# Side-chain swaps in a minibinder for a Cellvibrio protein

The target is a putative lipid carrier protein from an unclassified Cellvibrio.

Target sequence: MSRAARVVPDRLQQVALARSLNYALREAIAAGELDFFCDKLLNICVKDIGVQFSIRYRNHKLVVEHLQTEADLRFSASSYDLLLIATQRLDPDMLFFQRRLEMNGDTELGLGIKNLLASIELNTQLPPRIGAAVQQIAGYVARYR

Starting minibinder, 63 residues: SEEREEAALAYLRFVDGFLREVEEEMKERARRGESPEERRRKFLQPGLLLIVATLYFMAFVNQ

Predicted structure:
């Protein structure tokens, strides 16, 4: 497919992902905990599902872009391991130790990302109406396993 | 294509609706007296799950 034919759908995907990231990290952003990310470029590779993109931090917002050829840090993970983190079933530090989460590049950016992931708190019971939306997400994930 | 654009728009509406439901639940818990810290703990996980769902959507729409 030509690059022009894919531009509009890619932007909508990037907006959806950026909104999800900015929501999840809104308290960390407000606390200044993402300031290490300023003027840096992070490439993400979700290796088991073939999704790749870049993230910048500008004006107190995370911005998602197409994958850039040069980045300060490259982060690689499987979608399955990201789901385990999101459901609080695995400690991210264990996944780094096992080389299931990998980072290559800028050491200071890498440390910042590790610290951000380590701040994720374990399990709370989900509110009922959020639980219904989570079931839809679980069904989505099950379709691609 | 037109089908991919329609799917992306529908997914973005789902994201907006999901976030609105989360915001309403946060307001309800604040009104009932839950501390800001308790609310933060409860609403991080939905955000992380939405990120993962969005990654799977991207994989699906681009195959």
């Amino acid at each position: 497919m030509s690059r022009a034919a894919r531009v509009v759908p890619d932007r909508l995907q990037q907006v959806a992902l950026a909104r999800s990231l900015n929501y999840a990290l809104r308290e960390a952003i407000a606390a200044g905990e993402l300031d290490f990310f300023c003027d840096k470029l992070l490439n993400i590779c979700v290796k088991d599902i073939g999704v790749q993109f870049s993230i910048r931090y500008r004006n107190h917002k995370l911005v998602v872009e197409h994958l850039q050829t040069e980045a300060d840090l490259r982060f690689s993970a499987s979608s399955y391991d990201l789901l385990l983190i999101a459901t609080q079933r695995l400690d991210p530090d264990m996944l780094f130790f096992q080389r299931r989460l990998e980072m290559n590049g800028d050491t200071e950016l890498g440390l910042g990302i590790k610290n951000l992931l380590a701040s994720i708190e374990l399990n709370t019971q989900l509110p009922p109406r959020i639980g219904a939306a989570v079931q839809q997400i679980a069904g989505y994930v099950a379709r691609y396993r | 294509s037109e089908e991919r654009e329609e799917a992306a728009l529908a997914y973005l509406r789902f994201v907006d609706g999901f976030l609105r439901e989360v915001e309403e639940e946060m307001k309800e818990r604040a009104r009932r007296g839950e501390s800001p810290e308790e609310r933060r703990r409860k609403f991080l996980q939905p955000g992380l799950l939405l990120i993962v769902a969005t990654l799977y959507f991207m994989a699906f729409v681009n195959q």

All structures here are predicted, and the binding verdicts are computed from them rather than measured.

## 1. G47V

Is the starting binder improved by G47V? It appears so: predicted binding is stronger.

G47, in the binder's second helix, only grazes target S20, Y23 and A24. Valine settles against Y23 and A24, probably filling space that glycine leaves empty. Elsewhere, binder E23 trades its salt bridge with target R26 for a hydrogen bond to target Y23. This mutant becomes the baseline.

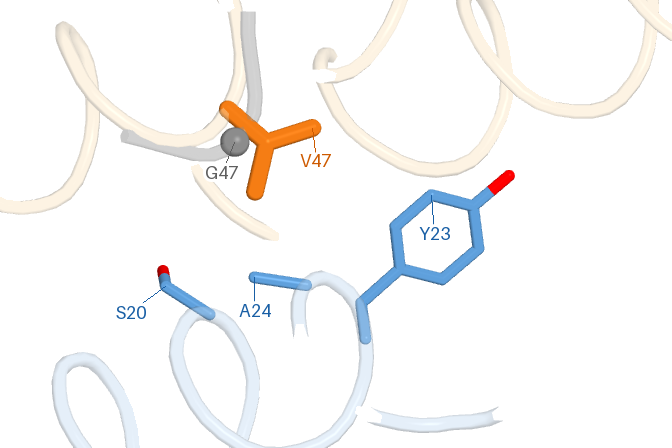
G47V, with the old residue in gray, the new one in orange, and target S20, Y23 and A24 in blue. Each close-up shows one of several predicted models, with close polar atoms joined by dashes; the discussion ignores those that don't recur across predictions.

## 2. E5K

Does the binder hold the target better with E5K? No, the prediction is about the same.

Glutamate and lysine both rest on target V8 from this spot in the first helix, suggesting that the contact is indifferent to charge. Binder R4 gains a salt bridge with target D10, to no clear benefit. The baseline keeps E5.

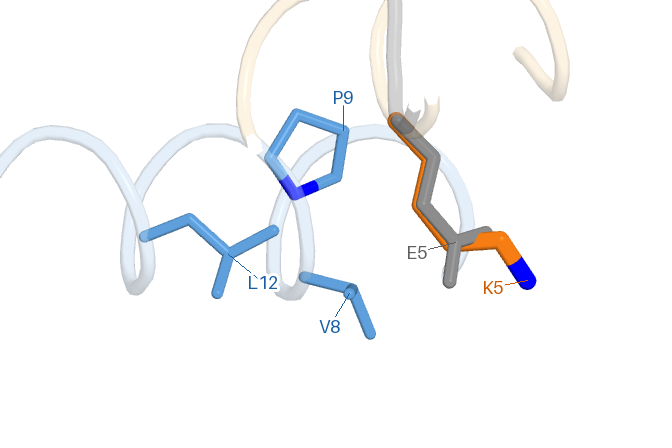
E5K beside target V8, P9 and L12.

## 3. L9G

Might the L9G mutant be expected to bind more poorly? No, binding should be similar.

Binder L9, in the first helix, leans on target L12, which glycine hardly reaches. Binder R4 also loses contact with target P9. Neither contact seems to contribute much, and the baseline stands.

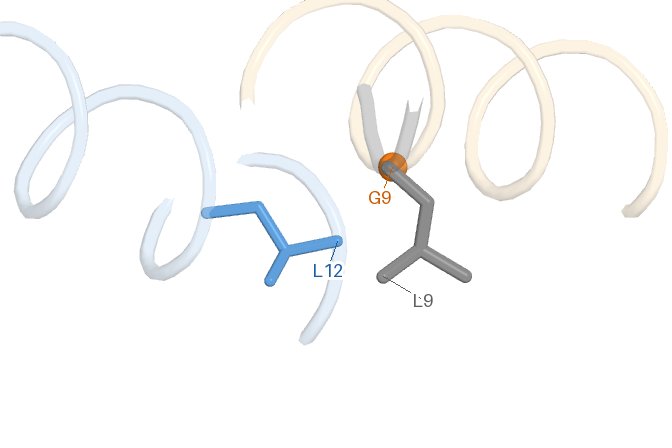
L9G beside target L12.

## 4. V22N

Is V22N an improvement over the baseline? No, its modelled binding is on par.

In the first helix, valine's nonpolar contact with target Y23 gives way to a hydrogen bond from asparagine. Binder E23 regains its salt bridge with target R26, while binder R41 loses its bonds to target E121 and N123, and binder K42 leaves N123. The gains and losses may cancel, and V22 stays.

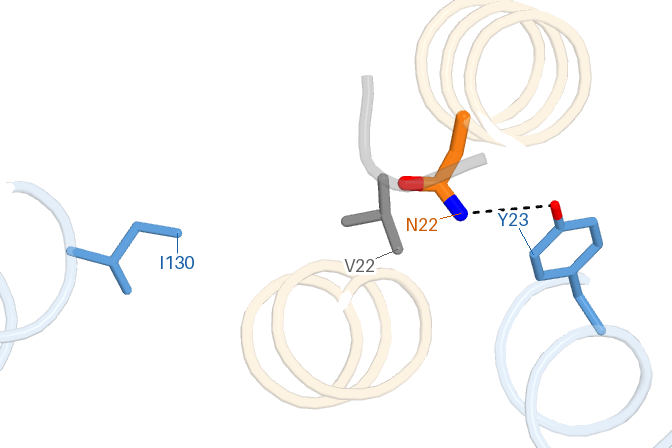
V22N with target Y23 and I130.

## 5. L19Q

Is the binder improved by L19Q? It appears not: predicted binding becomes far worse.

Binder L19 lies on the first helix against target R19 and Y23, where leucine suits the arginine's hydrocarbon stem and the tyrosine's ring. Polar glutamine plausibly disrupts an important hydrophobic contact. The mutant cannot be placed reliably on the target, however, so its contacts are unknown. The swap is dropped.

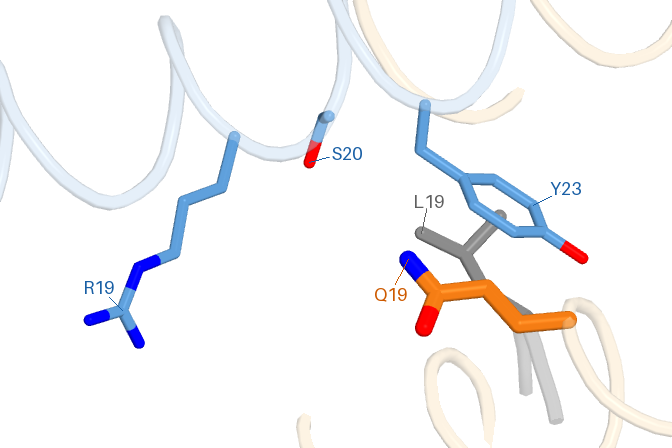
L19Q with target R19, S20 and Y23.

## 6. I51V

Does I51V make for better binding? No, the computed result is about the same.

Valine is one carbon smaller than isoleucine, yet it still meets target S20 and L21 from the second helix. Keeping a branched hydrophobic side chain seems to be enough here. The baseline retains I51.

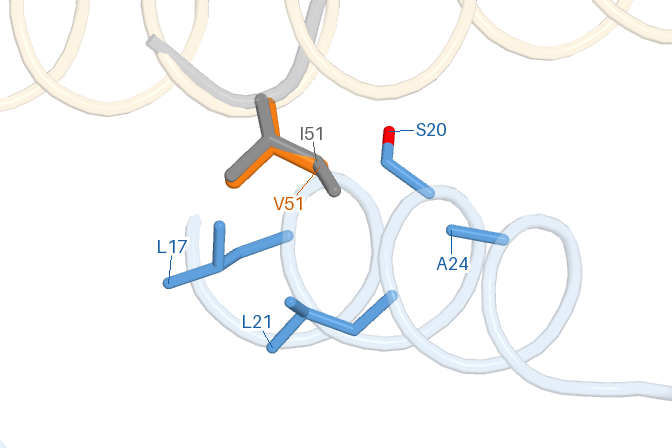
I51V among target L17, S20, L21 and A24.

## 7. L48K

Might L48K be expected to weaken binding? Yes, poorer binding is predicted.

Binder L48, in the second helix, nestles against target A86, I120 and L122. Lysine keeps only the A86 contact and brings a charge to a nonpolar patch. Binder R41 and K42 also lose links to target E121 and N123, but V22N shed the same links without a net penalty. That points to the mismatch at position 48 as the likelier cause, and leucine stays.

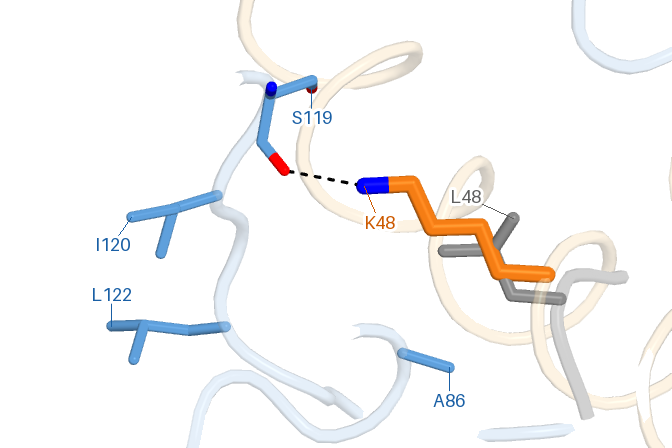
L48K with target A86, S119, I120 and L122.

## 8. E25A

Is the E25A mutant a step up from the baseline? No, it is predicted to be level.

Binder E25, late in the first helix, only brushes target P127 and R129, and alanine still brushes P127. There is apparently little to lose by shortening it. The swap is not carried forward.

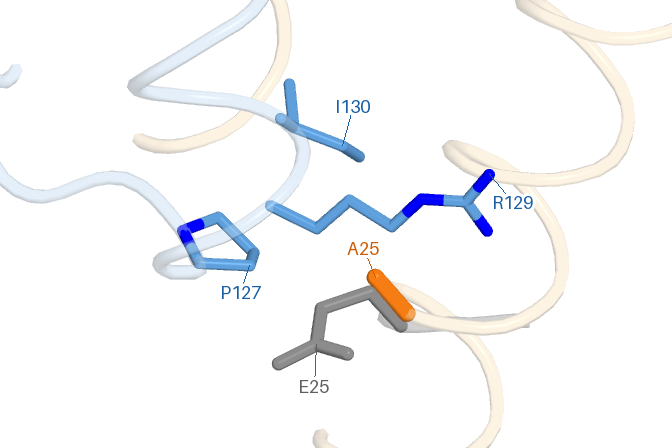
E25A near target P127, R129 and I130.

## 9. L9M

Does L9M improve the binder? It appears not: expected binding hardly changes.

Methionine takes over leucine's contact with target L12, with small shifts in packing elsewhere. Since glycine, leucine and methionine all fare alike, side-chain size seems to matter little at binder position 9. The baseline is unchanged.

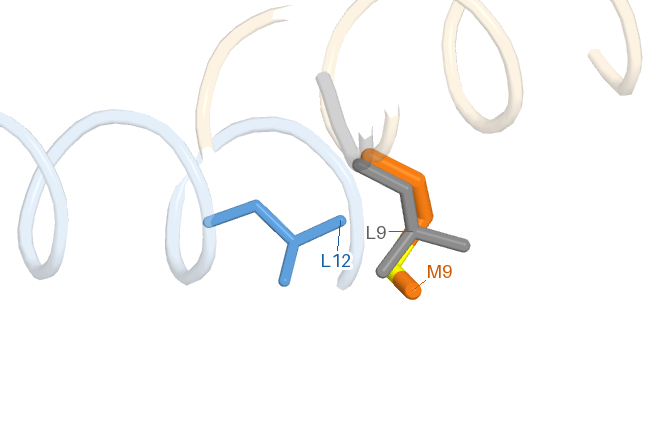
L9M beside target L12.

## 10. F18V

Does the binder bind better with F18V? No, it is modelled as about the same.

The ring of binder F18 reaches from the first helix to target A133 and I137, whereas valine makes only a glancing contact with I137. The contacts do not explain why this loss costs so little. F18 remains.

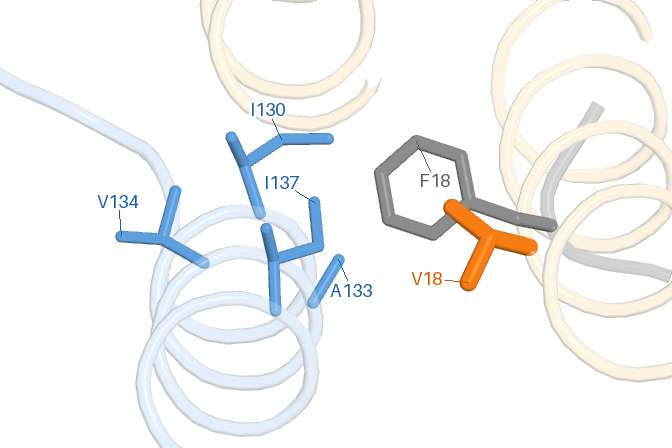
F18V with target I130, A133, V134 and I137.

## 11. F57Y

Should we expect poorer binding from F57Y? No, similar binding is predicted.

Either ring lies against target Q13 from near the end of the second helix. Tyrosine's extra hydroxyl finds no hydrogen-bond partner on the target, which may be why it adds nothing. The baseline keeps F57.

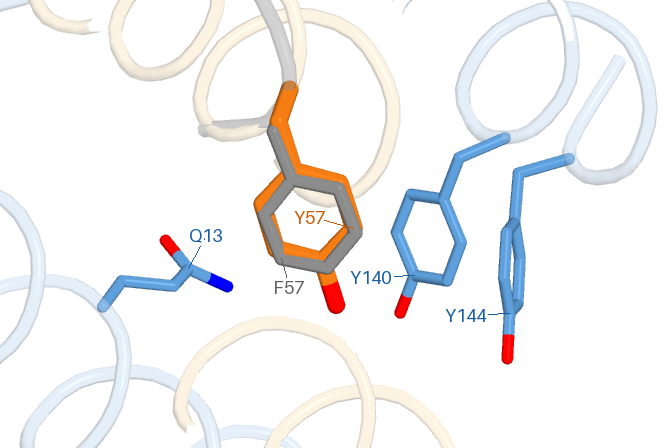
F57Y with target Q13, Y140 and Y144.

## 12. F60E

Is F60E an advance on the baseline? No, computed binding is on par.

Binder F60, near the C-terminus, has no consistent partner in the baseline. Glutamate forms a hydrogen bond to target Y140 and rests against Y144. Such a bond may gain little if it merely replaces bonds to water. The swap is set aside.

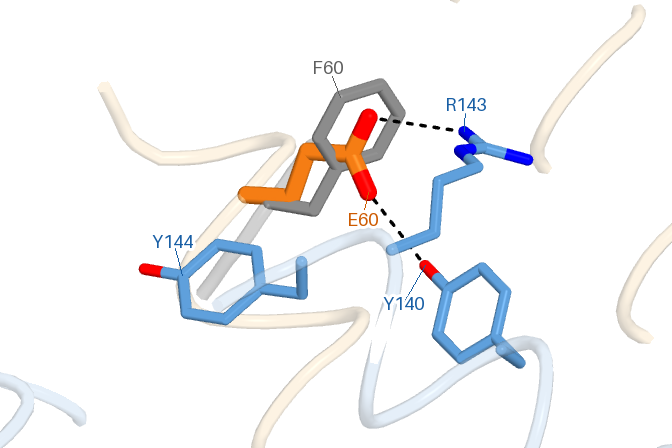
F60E near target Y140, R143 and Y144.

## 13. F43R

Is the binder improved by F43R? It appears so: the mutant is predicted to bind better.

In the baseline, F43 on the second helix makes no lasting contact with the target. Arginine hydrogen-bonds to the backbone of target Y23 and A24, lies along Y23 and R26, and forms a salt bridge with E27. Its long stem and charged tip seem well matched to this mix of backbone oxygens and an acidic side chain.

Those gains apparently outweigh both the nearby positive charge of target R26 and the loss of binder R40's salt bridge with target E27. Binder E23 also pairs with R26 again, perhaps easing the repulsion. The baseline is now G47V/F43R.

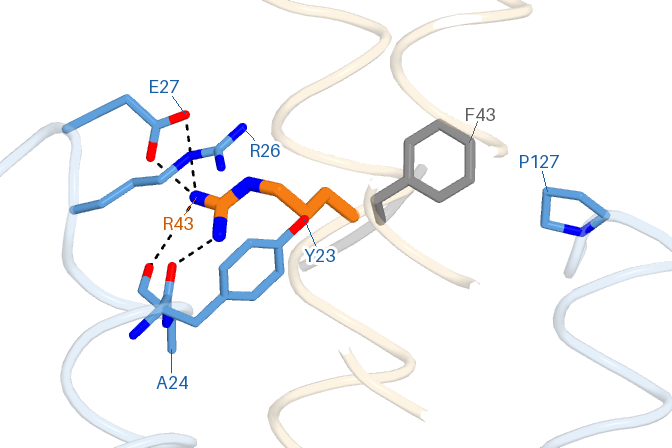
F43R with target Y23, A24, R26, E27 and P127.

## 14. A10M

Does adding A10M give better binding? No, the prediction is much the same.

Neither alanine nor the longer methionine engages the target consistently from this first-helix position, so the added hydrophobic surface seems to go unused. A10 stays.

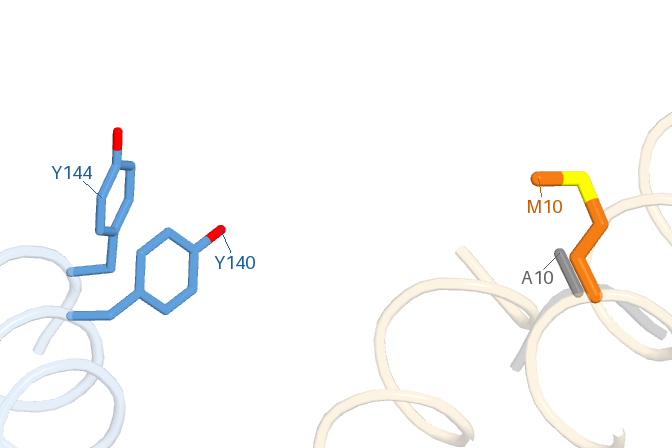
A10M shown with target Y140 and Y144.

## 15. L50F

Might the L50F mutant bind more poorly? Yes, far poorer binding is expected.

Binder L50, in the second helix, just skims target S20, while phenylalanine sits against target I137. Binder L44 loses contact with target L122, but that also happens harmlessly with A10M, and other contacts are gained. The contacts therefore do not explain the drop. One possibility is that the bulky ring disturbs how the helices fit together. The baseline keeps L50.

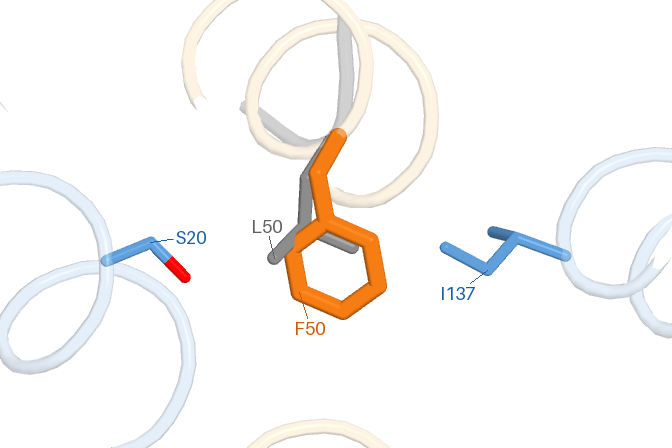
L50F with target S20 and I137.

## 16. V61Q

Is V61Q an improvement over the baseline? No, its predicted binding is comparable.

At the end of the second helix, binder V61 touches target Q13. Glutamine preserves that contact and adds a hydrogen bond to it. As with F60E, competition from water may leave the new bond worth little. V61 is retained.

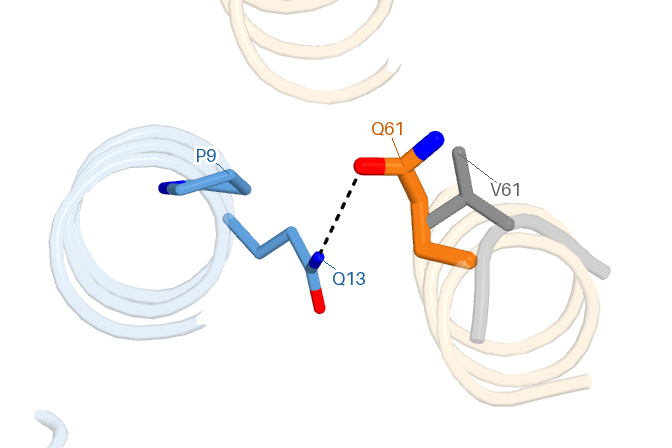
V61Q beside target P9 and Q13.

## 17. Q45Y

Is the binder improved by Q45Y? It appears not: modelled binding stays about level.

Binder Q45, in the second helix, hydrogen-bonds to the backbone of target A86 and touches L122 and L126. Tyrosine gives up the bond but spreads across target A86, T87, L122, N123, T124 and L126. Broader packing may roughly repay the lost bond, and the swap is not adopted.

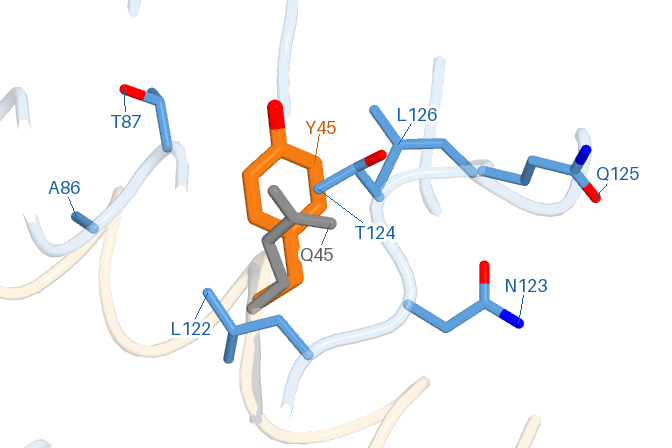
Q45Y with target A86, T87 and the stretch from L122 to L126.

## What this target wants from a binder

The best design is G47V/F43R. It has a confidently modelled interface and is predicted to bind far better than the starting minibinder.

Final sequence: SEEREEAALAYLRFVDGFLREVEEEMKERARRGESPEERRRKRLQPVLLLIVATLYFMAFVNQ

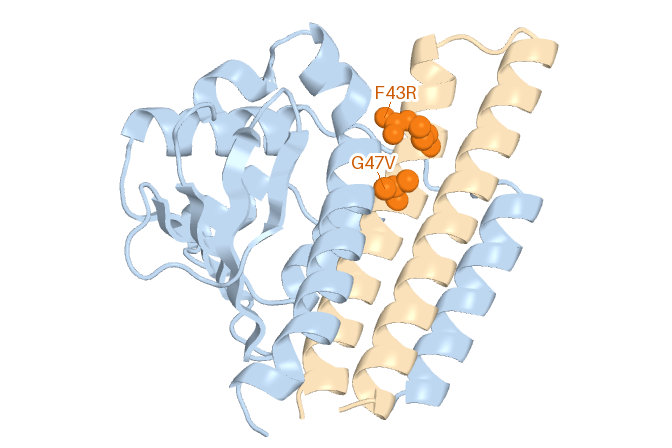
The final complex, with the target in pale blue, the binder in pale orange and the G47V/F43R side chains as orange spheres.

The predictions favor a binder that fits closely around target Y23 and A24. Valine at binder position 47 packs against both, while arginine at 43 bonds to their backbone and pairs with target E27.

They also favor keeping two hydrophobic anchors: binder L19 against target R19 and Y23, and binder L48 against target A86, I120 and L122. At binder position 51, either isoleucine or valine serves. Binder V52, L55 and Y56 extend the modelled interface, though no swap tests their importance.

The changes to avoid are polar glutamine at binder position 19, charged lysine at 48 and bulky phenylalanine at 50, even though the leucine there hardly meets the target. The swaps tried at binder positions 5, 9, 10, 18, 22, 25, 45, 57, 60 and 61 are each tolerated without clear gain, including those that add a hydrogen bond. The predicted gains come from giving underused positions near target Y23 side chains that match the local shape and charge.